Side-chain replacements in a nanobody against a Flavobacteriaceae DUF6970 protein

The site on this DUF6970 domain-containing protein from Flavobacteriaceae poses a mixed chemical problem. Leucine, isoleucine and aromatic side chains lie among acidic and hydroxyl groups, so a binder has to cover nonpolar surface while compensating any polar group it takes away from water.

Target sequence: MKTFLMFFSVIFLTSCPANTAFIESDCNVEVPIEDLAWLKEIKTSFEQSTSVSKKKIIQYDYKNETVFLINSCDDCSDNLVTVYNCDKEVICEFGGIAGLNTCSDFEKEAINEKILWEN

Starting nanobody: AVQLQASGGGFVQPGGSLRLSCAASGFTVNSRSMGWFRQAPGKEREFVSYIIANSDNTYYEDSVKGRFTISRDNSKNTVYLQMNSLRAEDTATYYCAAHTGDVTDPINTFYWGQGTQVTVSS

In silico complex, binder last:
């Protein structure tokens, strides 16, 4: 009996073009909210919070990358909302004092909204 | 403990320049998004300029674009606001702020420094 391990495809993955920005879906993981450790930590913090605030974690596609919007108080007037990419780098910040908005096009250009977690 | 020390305010004639400094302790200035806000008497505090953590991305309120520049000097752990072509409407107390970095806390969005007064008058 000989194993037909299809591990030849692993070698082909190393020969793919280095630009994965156009083929990244869900940060190349199956379940981002579970498979990205930093994102799971945020979800766990929200689940363990004693605050009654309305919290949301939302995935979008924005400028050809997967991003995550973190809102710790959707029912607060002064809450700052942060958008991260797959590597937890800040892409956008909005809300809070004086209507900060570092991504004026986010509402128009963010697509494929997926609520990953909310209370 | 996070501390922010704003300085460099003063009296200047219209068209003049000032540079505000925000010296930080308790964190490195590159590790947090930071900004400048201002408040004139009888008005609410308003956004002026912002610089994103771990990047050189900067943002400005429309009335200051092209006149003000925010920058970061990591070796001095300081954020600056270079203010050029100052106008009477720029008169305000200027505040430095640093993002708390805790996106899970709904009641804390910024640590605030003490204000520094900028007065633009002929």
């Amino acid at each position: 009996m000989k194993t037909f391990l299809m591990f030849f495809s692993v070698i082909f993955l190393t020969s793919c073009p280095a630009n994965t920005a156009f083929i990244e879906s869900d940060c190349n993981v199956e379940v981002p909210i579970e498979d990205l450790a930093w994102l799971k930590e945020i979800k766990t913090s929200f689940e363990q919070s004693t605050s009654v605030s309305k919290k949301k974690i939302i995935q979008y596609d924005y400028k050809n990358e997967t991003v995550f919007l973190i809102n710790s108080c959707d029912d607060c007037s002064d809450n700052l909302v942060t958008v991260y990419n797959c590597d937890k780098e800040v892409i956008c910040e909005f809300g809070g004092i004086a209507g900060l908005n570092t991504c004026s096009d986010f509402e128009k250009e963010a697509i494929n909204e997926k609520i990953l977690w909310e209370n | 403990a996070v501390q922010l020390q704003a300085s460099g305010g003063g009296f200047v004639q219209p068209g003049g320049s000032l540079r505000l400094s925000c010296a930080a302790s308790g964190f490195t200035v590159n590790s947090r998004s930071m900004g400048w806000f201002r408040q004139a008497p009888g008005k609410e505090r308003e956004f002026v300029s912002y610089i994103i953590a771990n990047s050189d991305n900067t943002y400005y309120e429309d009335s200051v674009k092209g006149r003000f520049t925010i920058s970061r000097d990591n070796s001095k752990n300081t954020v600056y606001l270079q203010m050029n072509s100052l106008r009477a409407e720029d008169t305000a107390t200027y505040y430095c702020a640093a993002h708390t970095g805790d996106v899970t806390d709904p009641i804390n969005t910024f640590y605030w420094g003490q204000g520094t007064q900028v007065t633009v008058s002929s």

All structures and binding effects here are computed estimates, untested by experiment. Numbering runs sequentially along each chain and follows no antibody scheme. Each variant is made from the parent sequence, meaning the best design up to that point.

1. Binder Tyr50 goes to His, Val103 to Ser and Thr104 to Ser. In CDR2, Tyr50 hydrogen-bonds to target Glu93 and contacts target Leu100. In CDR3, Val103 rests against target Ile70, Thr82 and Tyr84, and Thr104 against the target helix at Ile42, Ser45 and Phe46. As a result of these replacements, much predicted affinity is lost. The variant has no reliable placement; reduced nonpolar coverage is a plausible cause, though no single replacement can be blamed.

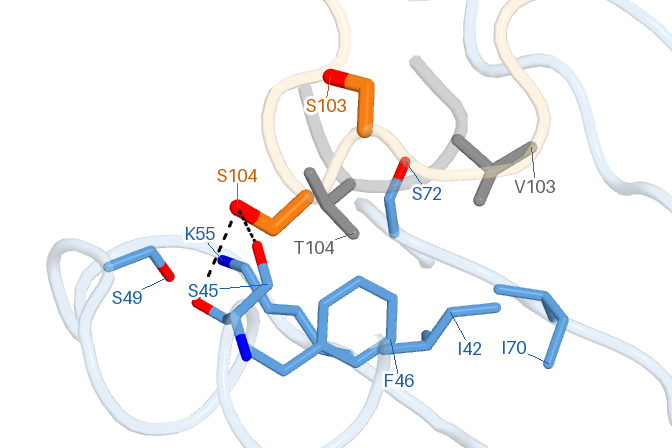
Val103 to Ser and Thr104 to Ser near target Ile42, Phe46 and Ile70, with old side chains gray, new ones orange and target residues blue. Throughout, dashed lines are the polar contacts of just the one model drawn; the text follows the consensus of the predictions, so the two can differ.

2. Binder Ile52 goes to Tyr, His99 to Arg and Thr104 to Asp. Ile52 in CDR2 touches target Val90, His99 in CDR3 touches target Leu80, and Thr104 meets the target helix. Were the binder to take these on, the expected result would be a loss of binding. The new contacts are uncertain, but a carboxylate beside the helix's nonpolar residues or a bulky ring at position 52 could be costly.

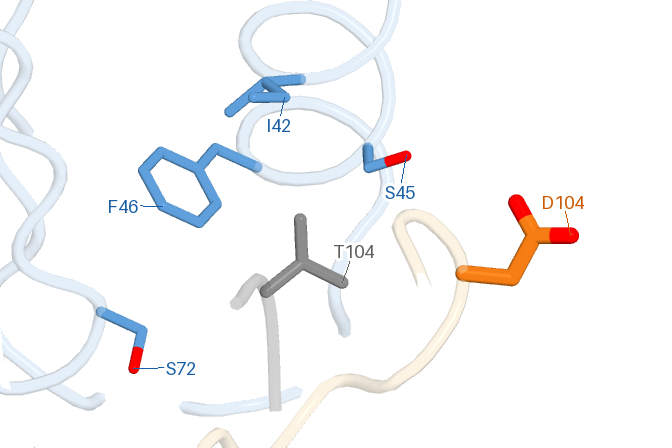
Thr104 to Asp, overlaid on the parent's pose, near target Ile42, Ser45 and Phe46.

3. Binder Ser33, a CDR1 residue that only grazes target Glu93, goes to Gly. Predicted consequence: weakened binding. No dependable arrangement of the complex emerges. Glycine removes a hydroxyl and frees the backbone, and either effect might matter.

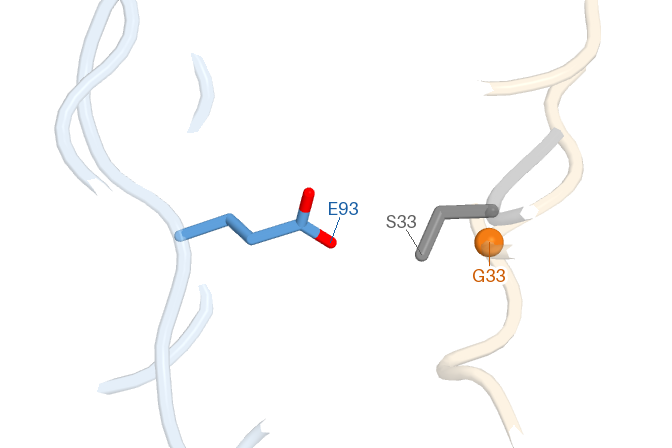
Ser33 to Gly beside target Glu93.

4. Binder Tyr59 goes to Gln, Asp105 to Tyr and Phe110 to Ile. Tyr59 in CDR2 lies against target Thr102; in CDR3, Asp105 brushes target Ser72 and Phe110 covers target Leu80. Relative to the parent sequence, the replacements make the modeled interaction much weaker. The binder cannot be placed with confidence. Losing the aromatic faces at 59 and 110 may contribute, as may the added bulk at 105.

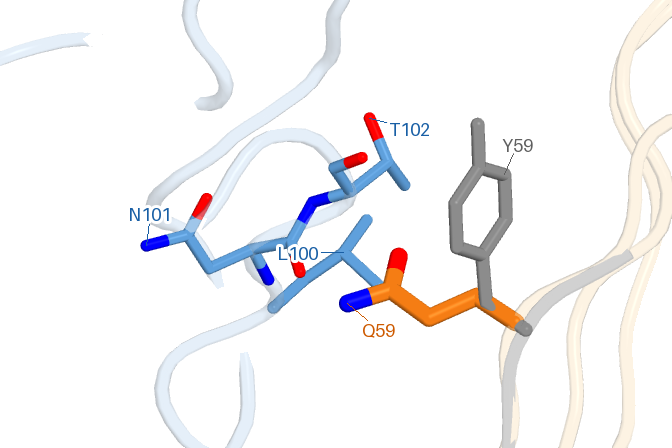
Tyr59 to Gln, overlaid on the parent's pose, near target Leu100, Asn101 and Thr102.

5. Binder His99, which contacts target Leu80, goes to Arg, this time alone. As a result, predicted affinity is gained, and the variant becomes the parent sequence. Arg99 keeps that contact, hydrogen-bonds to target Thr82 and forms a salt bridge with target Glu93. Binder Thr109 also settles against target Asp78, and binder Phe110 against target Leu100. Arginine probably suits these strands because its hydrocarbon stem lies along the leucine while its charged tip reaches the polar groups. This suggests that the loss in variant 2 involves its companion replacements.

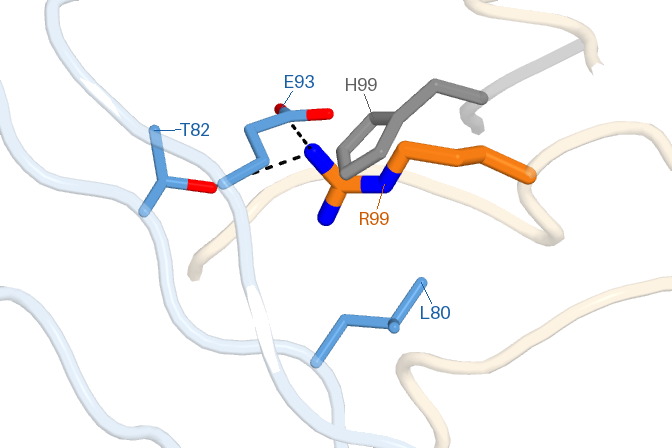
His99 to Arg among target Leu80, Thr82 and Glu93.

6. Binder Thr109 in CDR3, which touches and hydrogen-bonds to target Asp78, goes to Asn. Were the binder to adopt this replacement, the computed result would be a loss of binding. Asn109 lies against target Leu80 instead. The backbone hydrogen bond between binder Asn108 and target Leu80 disappears, as do the contacts of binder Phe110 with target Leu100 and binder Trp112 with target Ala98. In this parent, the replacement appears to unsettle the end of CDR3.

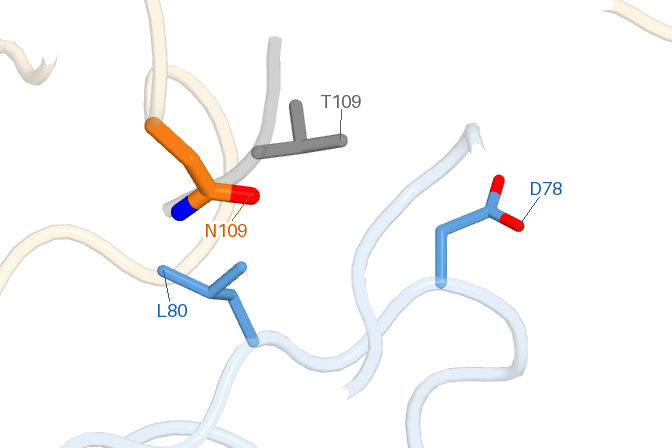
Thr109 to Asn near target Asp78 and Leu80.

7. Binder Arg99, which engages target Leu80, Thr82 and Glu93, goes to Tyr. Expected consequence: greatly weakened binding. The bound geometry is unresolved, but a rigid, neutral ring cannot form the salt bridge, which likely accounts for part of the loss.

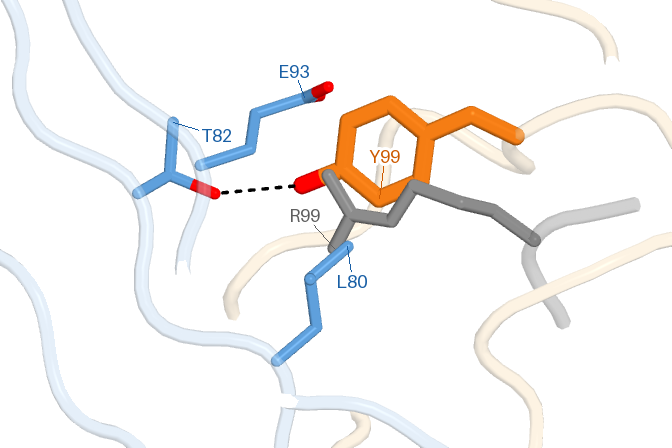
Arg99 to Tyr among target Leu80, Thr82 and Glu93.

8. Binder Ile52 goes to Leu, Thr100 to Asn and Thr109 to Asn. Ile52 contacts target Val90, Thr100 in CDR3 has no persistent target partner, and Thr109 bonds to target Asp78. Relative to the parent sequence, these replacements make the predicted interaction much stronger, and all are carried forward. Leu52 only skims the target, Asn100 still lacks a steady partner, and Asn109 hydrogen-bonds to the backbone of target Asp78 while touching target Leu80. Binder Phe37 shifts from target Ala98 to Ile97, binder Phe47 gains target Gly99, and binder Pro106 moves from target Ser51 to Ser72. A subtle reseating may explain the gain. Because Asn109 alone is unfavorable in variant 6, one or both of its companions seem necessary, but their shares are unknown.

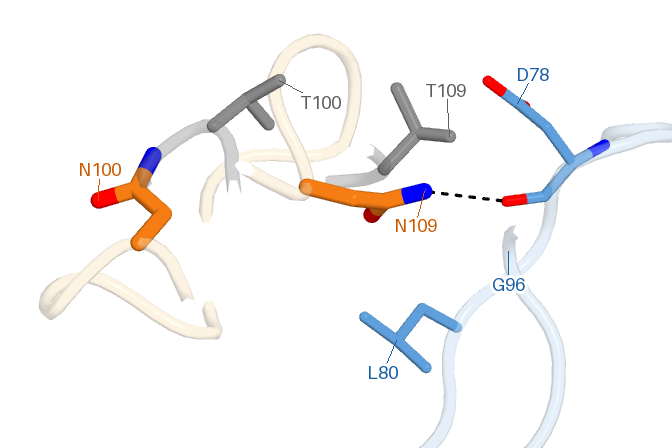
Thr109 to Asn and Thr100 to Asn, with target Asp78, Leu80 and Gly96.

9. Binder Ser33, now hydrogen-bonded to target Glu93, goes to Gly. As a result, a large amount of computed affinity is lost. Gly33 makes no lasting contact, binder Tyr50 stops packing against target Glu93, and binder Phe37 and Phe47 lose target Ile97 and Gly99, respectively. Together with variant 3, this suggests that the serine helps seat the binder around the glutamate.

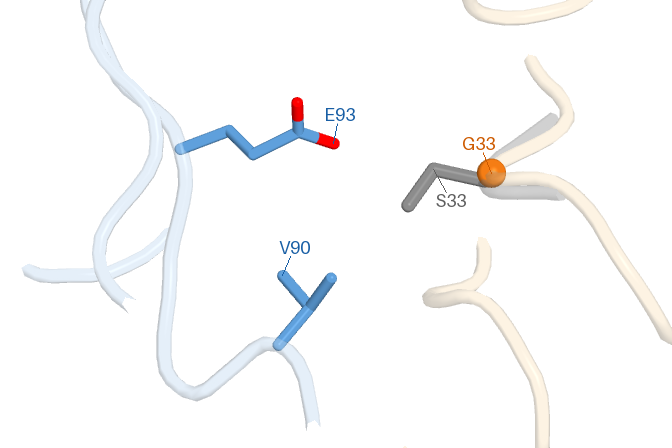
Ser33 to Gly near target Val90 and Glu93.

10. Binder Arg99 goes to Ala, Thr104 to Tyr and Asn109 to Asp. The old residues supply, respectively, the salt bridge to target Glu93, contact with the target helix and the bond to target Asp78. Were the binder to take these on, the predicted result would be a large loss of binding. Ala99 hardly reaches target Glu93. Tyr104 meets target Ile42 and Ile70 and hydrogen-bonds to target Tyr84, while Asp109 bonds to the backbone of target Leu80. These new bonds may fail to offset the missing salt bridge and the extra negative charge near an acidic surface.

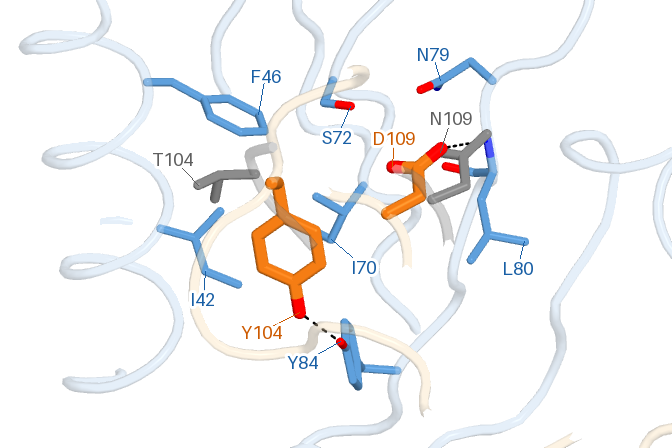
Thr104 to Tyr and Asn109 to Asp, with target Ile42, Ile70, Leu80 and Tyr84.

11. Binder Pro106 in CDR3, which sits against target Ser72, goes to Leu. Modeled consequence: greatly weakened binding. Leu106 touches the same serine, so the contacts do not explain the result. Proline's constraint on the loop backbone may be what matters.

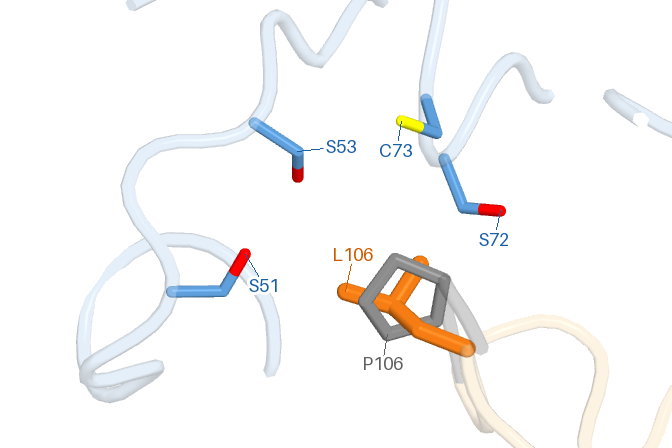
Pro106 to Leu near target Ser51, Ser53, Ser72 and Cys73.

12. Binder Arg99 goes to Asn, while Asn100 and Asn109 both return to Thr. Arg99 spans target Leu80, Thr82 and Glu93, Asn100 has no regular partner, and Asn109 meets target Asp78 and Leu80. Relative to the parent sequence, the predicted interaction becomes weaker. Asn99 hydrogen-bonds to target Glu93, and Thr109 retains only target Leu80. A short, neutral amide probably replaces arginine incompletely, although its effect is not isolated.

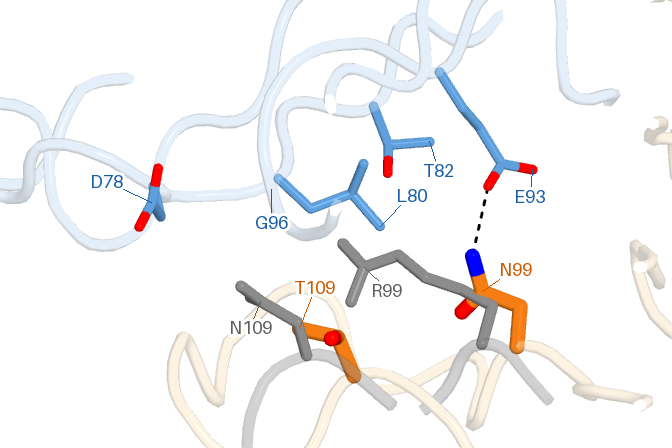
Arg99 to Asn and Asn109 to Thr, with target Asp78, Leu80, Thr82 and Glu93.

13. Binder Leu52 goes to Glu, Val103 to Ile and Asn109 to Arg. Leu52 lightly touches target Val90, Ile91, Glu93 and Thr102, Val103 contacts target Tyr84, and Asn109 engages target Asp78 and Leu80. As a result of the replacements, expected affinity falls sharply. No trustworthy pose is available. Repulsion between binder Glu52 and target Glu93 is one possibility, and crowding by the larger CDR3 side chains is another.

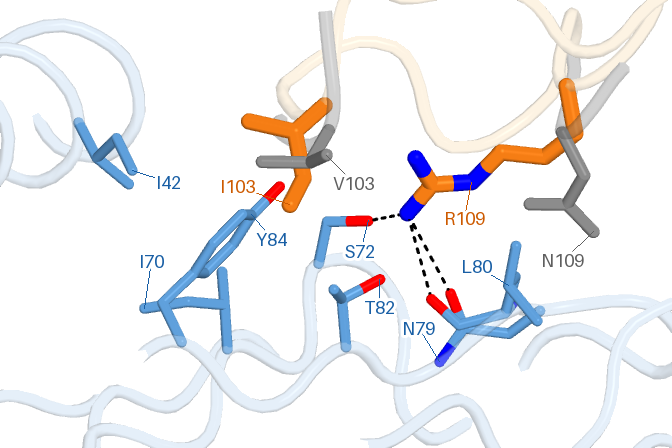
Val103 to Ile and Asn109 to Arg, with target Ile70, Leu80, Thr82 and Tyr84.

14. Binder Leu52, in glancing contact around target Val90 and Glu93, goes to Tyr. Were the binder to accept this replacement, the modeled result would be a large loss of binding. Tyr52 presses against target Val90 and Thr102 and hydrogen-bonds to the latter. However, binder Ser33 loses its bond to target Glu93, and binder Phe37 and Phe47 release target Ile97 and Gly99. The ring seems to win local contacts by displacing the surrounding interface.

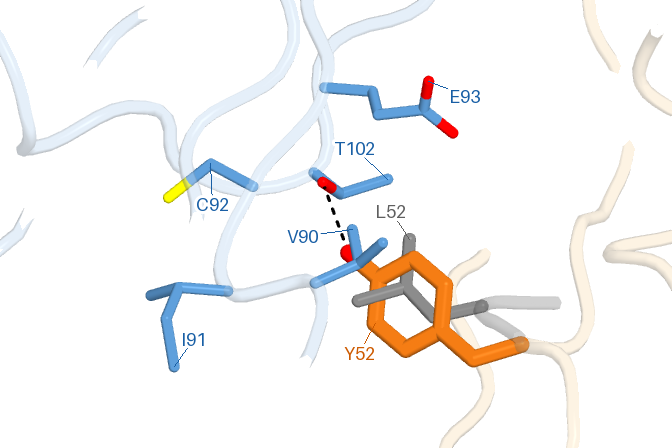
Leu52 to Tyr near target Val90, Glu93 and Thr102.

15. Binder Tyr50 goes to Trp, Ile107 to Arg and Asn109 to Ser. Tyr50 bonds to target Glu93 and lies against it and target Leu100 and Thr102. Ile107 in CDR3 has no stable target contact, and Asn109 meets target Asp78 and Leu80. Predicted consequence: greatly weakened binding. Trp50 keeps the hydrogen bond but no longer packs against the glutamate, Arg107 finds no consistent partner, and Ser109 merely brushes target Asp78. A looser fit at positions 50 and 109 may contribute.

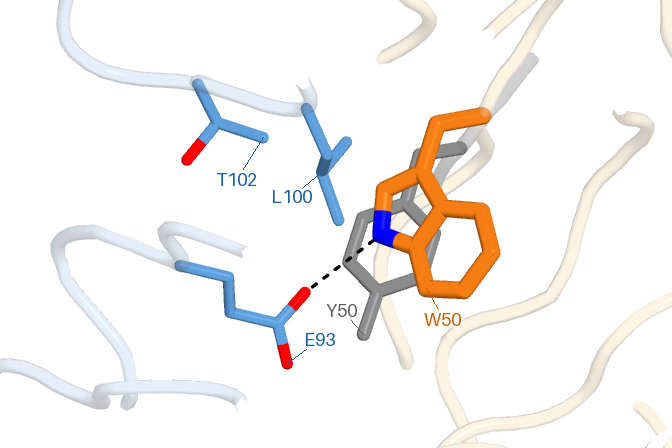
Tyr50 to Trp near target Glu93, Leu100 and Thr102.

The best design overall is variant 8, which differs from the start by Ile52 to Leu, His99 to Arg, Thr100 to Asn and Thr109 to Asn. Its interface is modeled with confidence, and its predicted binding is far stronger than that of the starting nanobody.

Final sequence: AVQLQASGGGFVQPGGSLRLSCAASGFTVNSRSMGWFRQAPGKEREFVSYILANSDNTYYEDSVKGRFTISRDNSKNTVYLQMNSLRAEDTATYYCAARNGDVTDPINNFYWGQGTQVTVSS

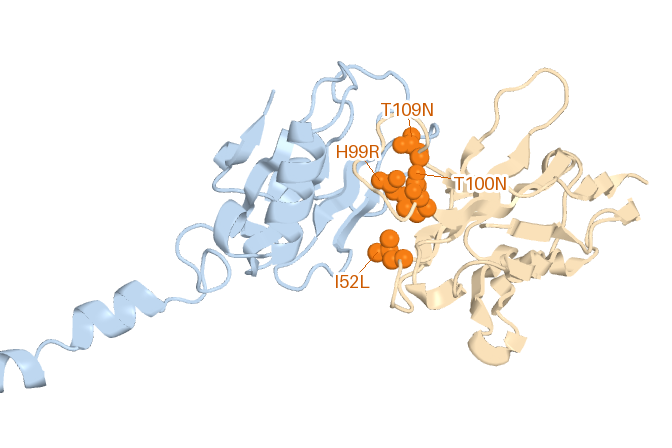
The whole final complex, with the target pale blue, the binder pale orange and side chains that differ from the start as orange spheres.

The predictions favor a binder that surrounds target Glu93 with a long, positive side chain at position 99 and hydroxyls at 33 and 50. Single replacements support Arg99 and Ser33, whereas the case for Tyr50 rests on its contacts and on combined replacements. Around this polar center, the favored design lays framework Phe37, Phe47 and Trp112, along with Tyr59, over the target loop from Ile97 to Thr102, and its Phe110 covers target Leu80 and Leu100.

In CDR3, the models favor proline at 106 and, less certainly, compact Val103 and Thr104 against target Tyr84 and the helix. Binder Leu52, Asn100 and Asn109 are favored as a set. The predictions argue against glycine at 33, tyrosine at 52, a neutral residue at 99 and leucine at 106, and against any new contact that comes at the expense of the network around target Glu93.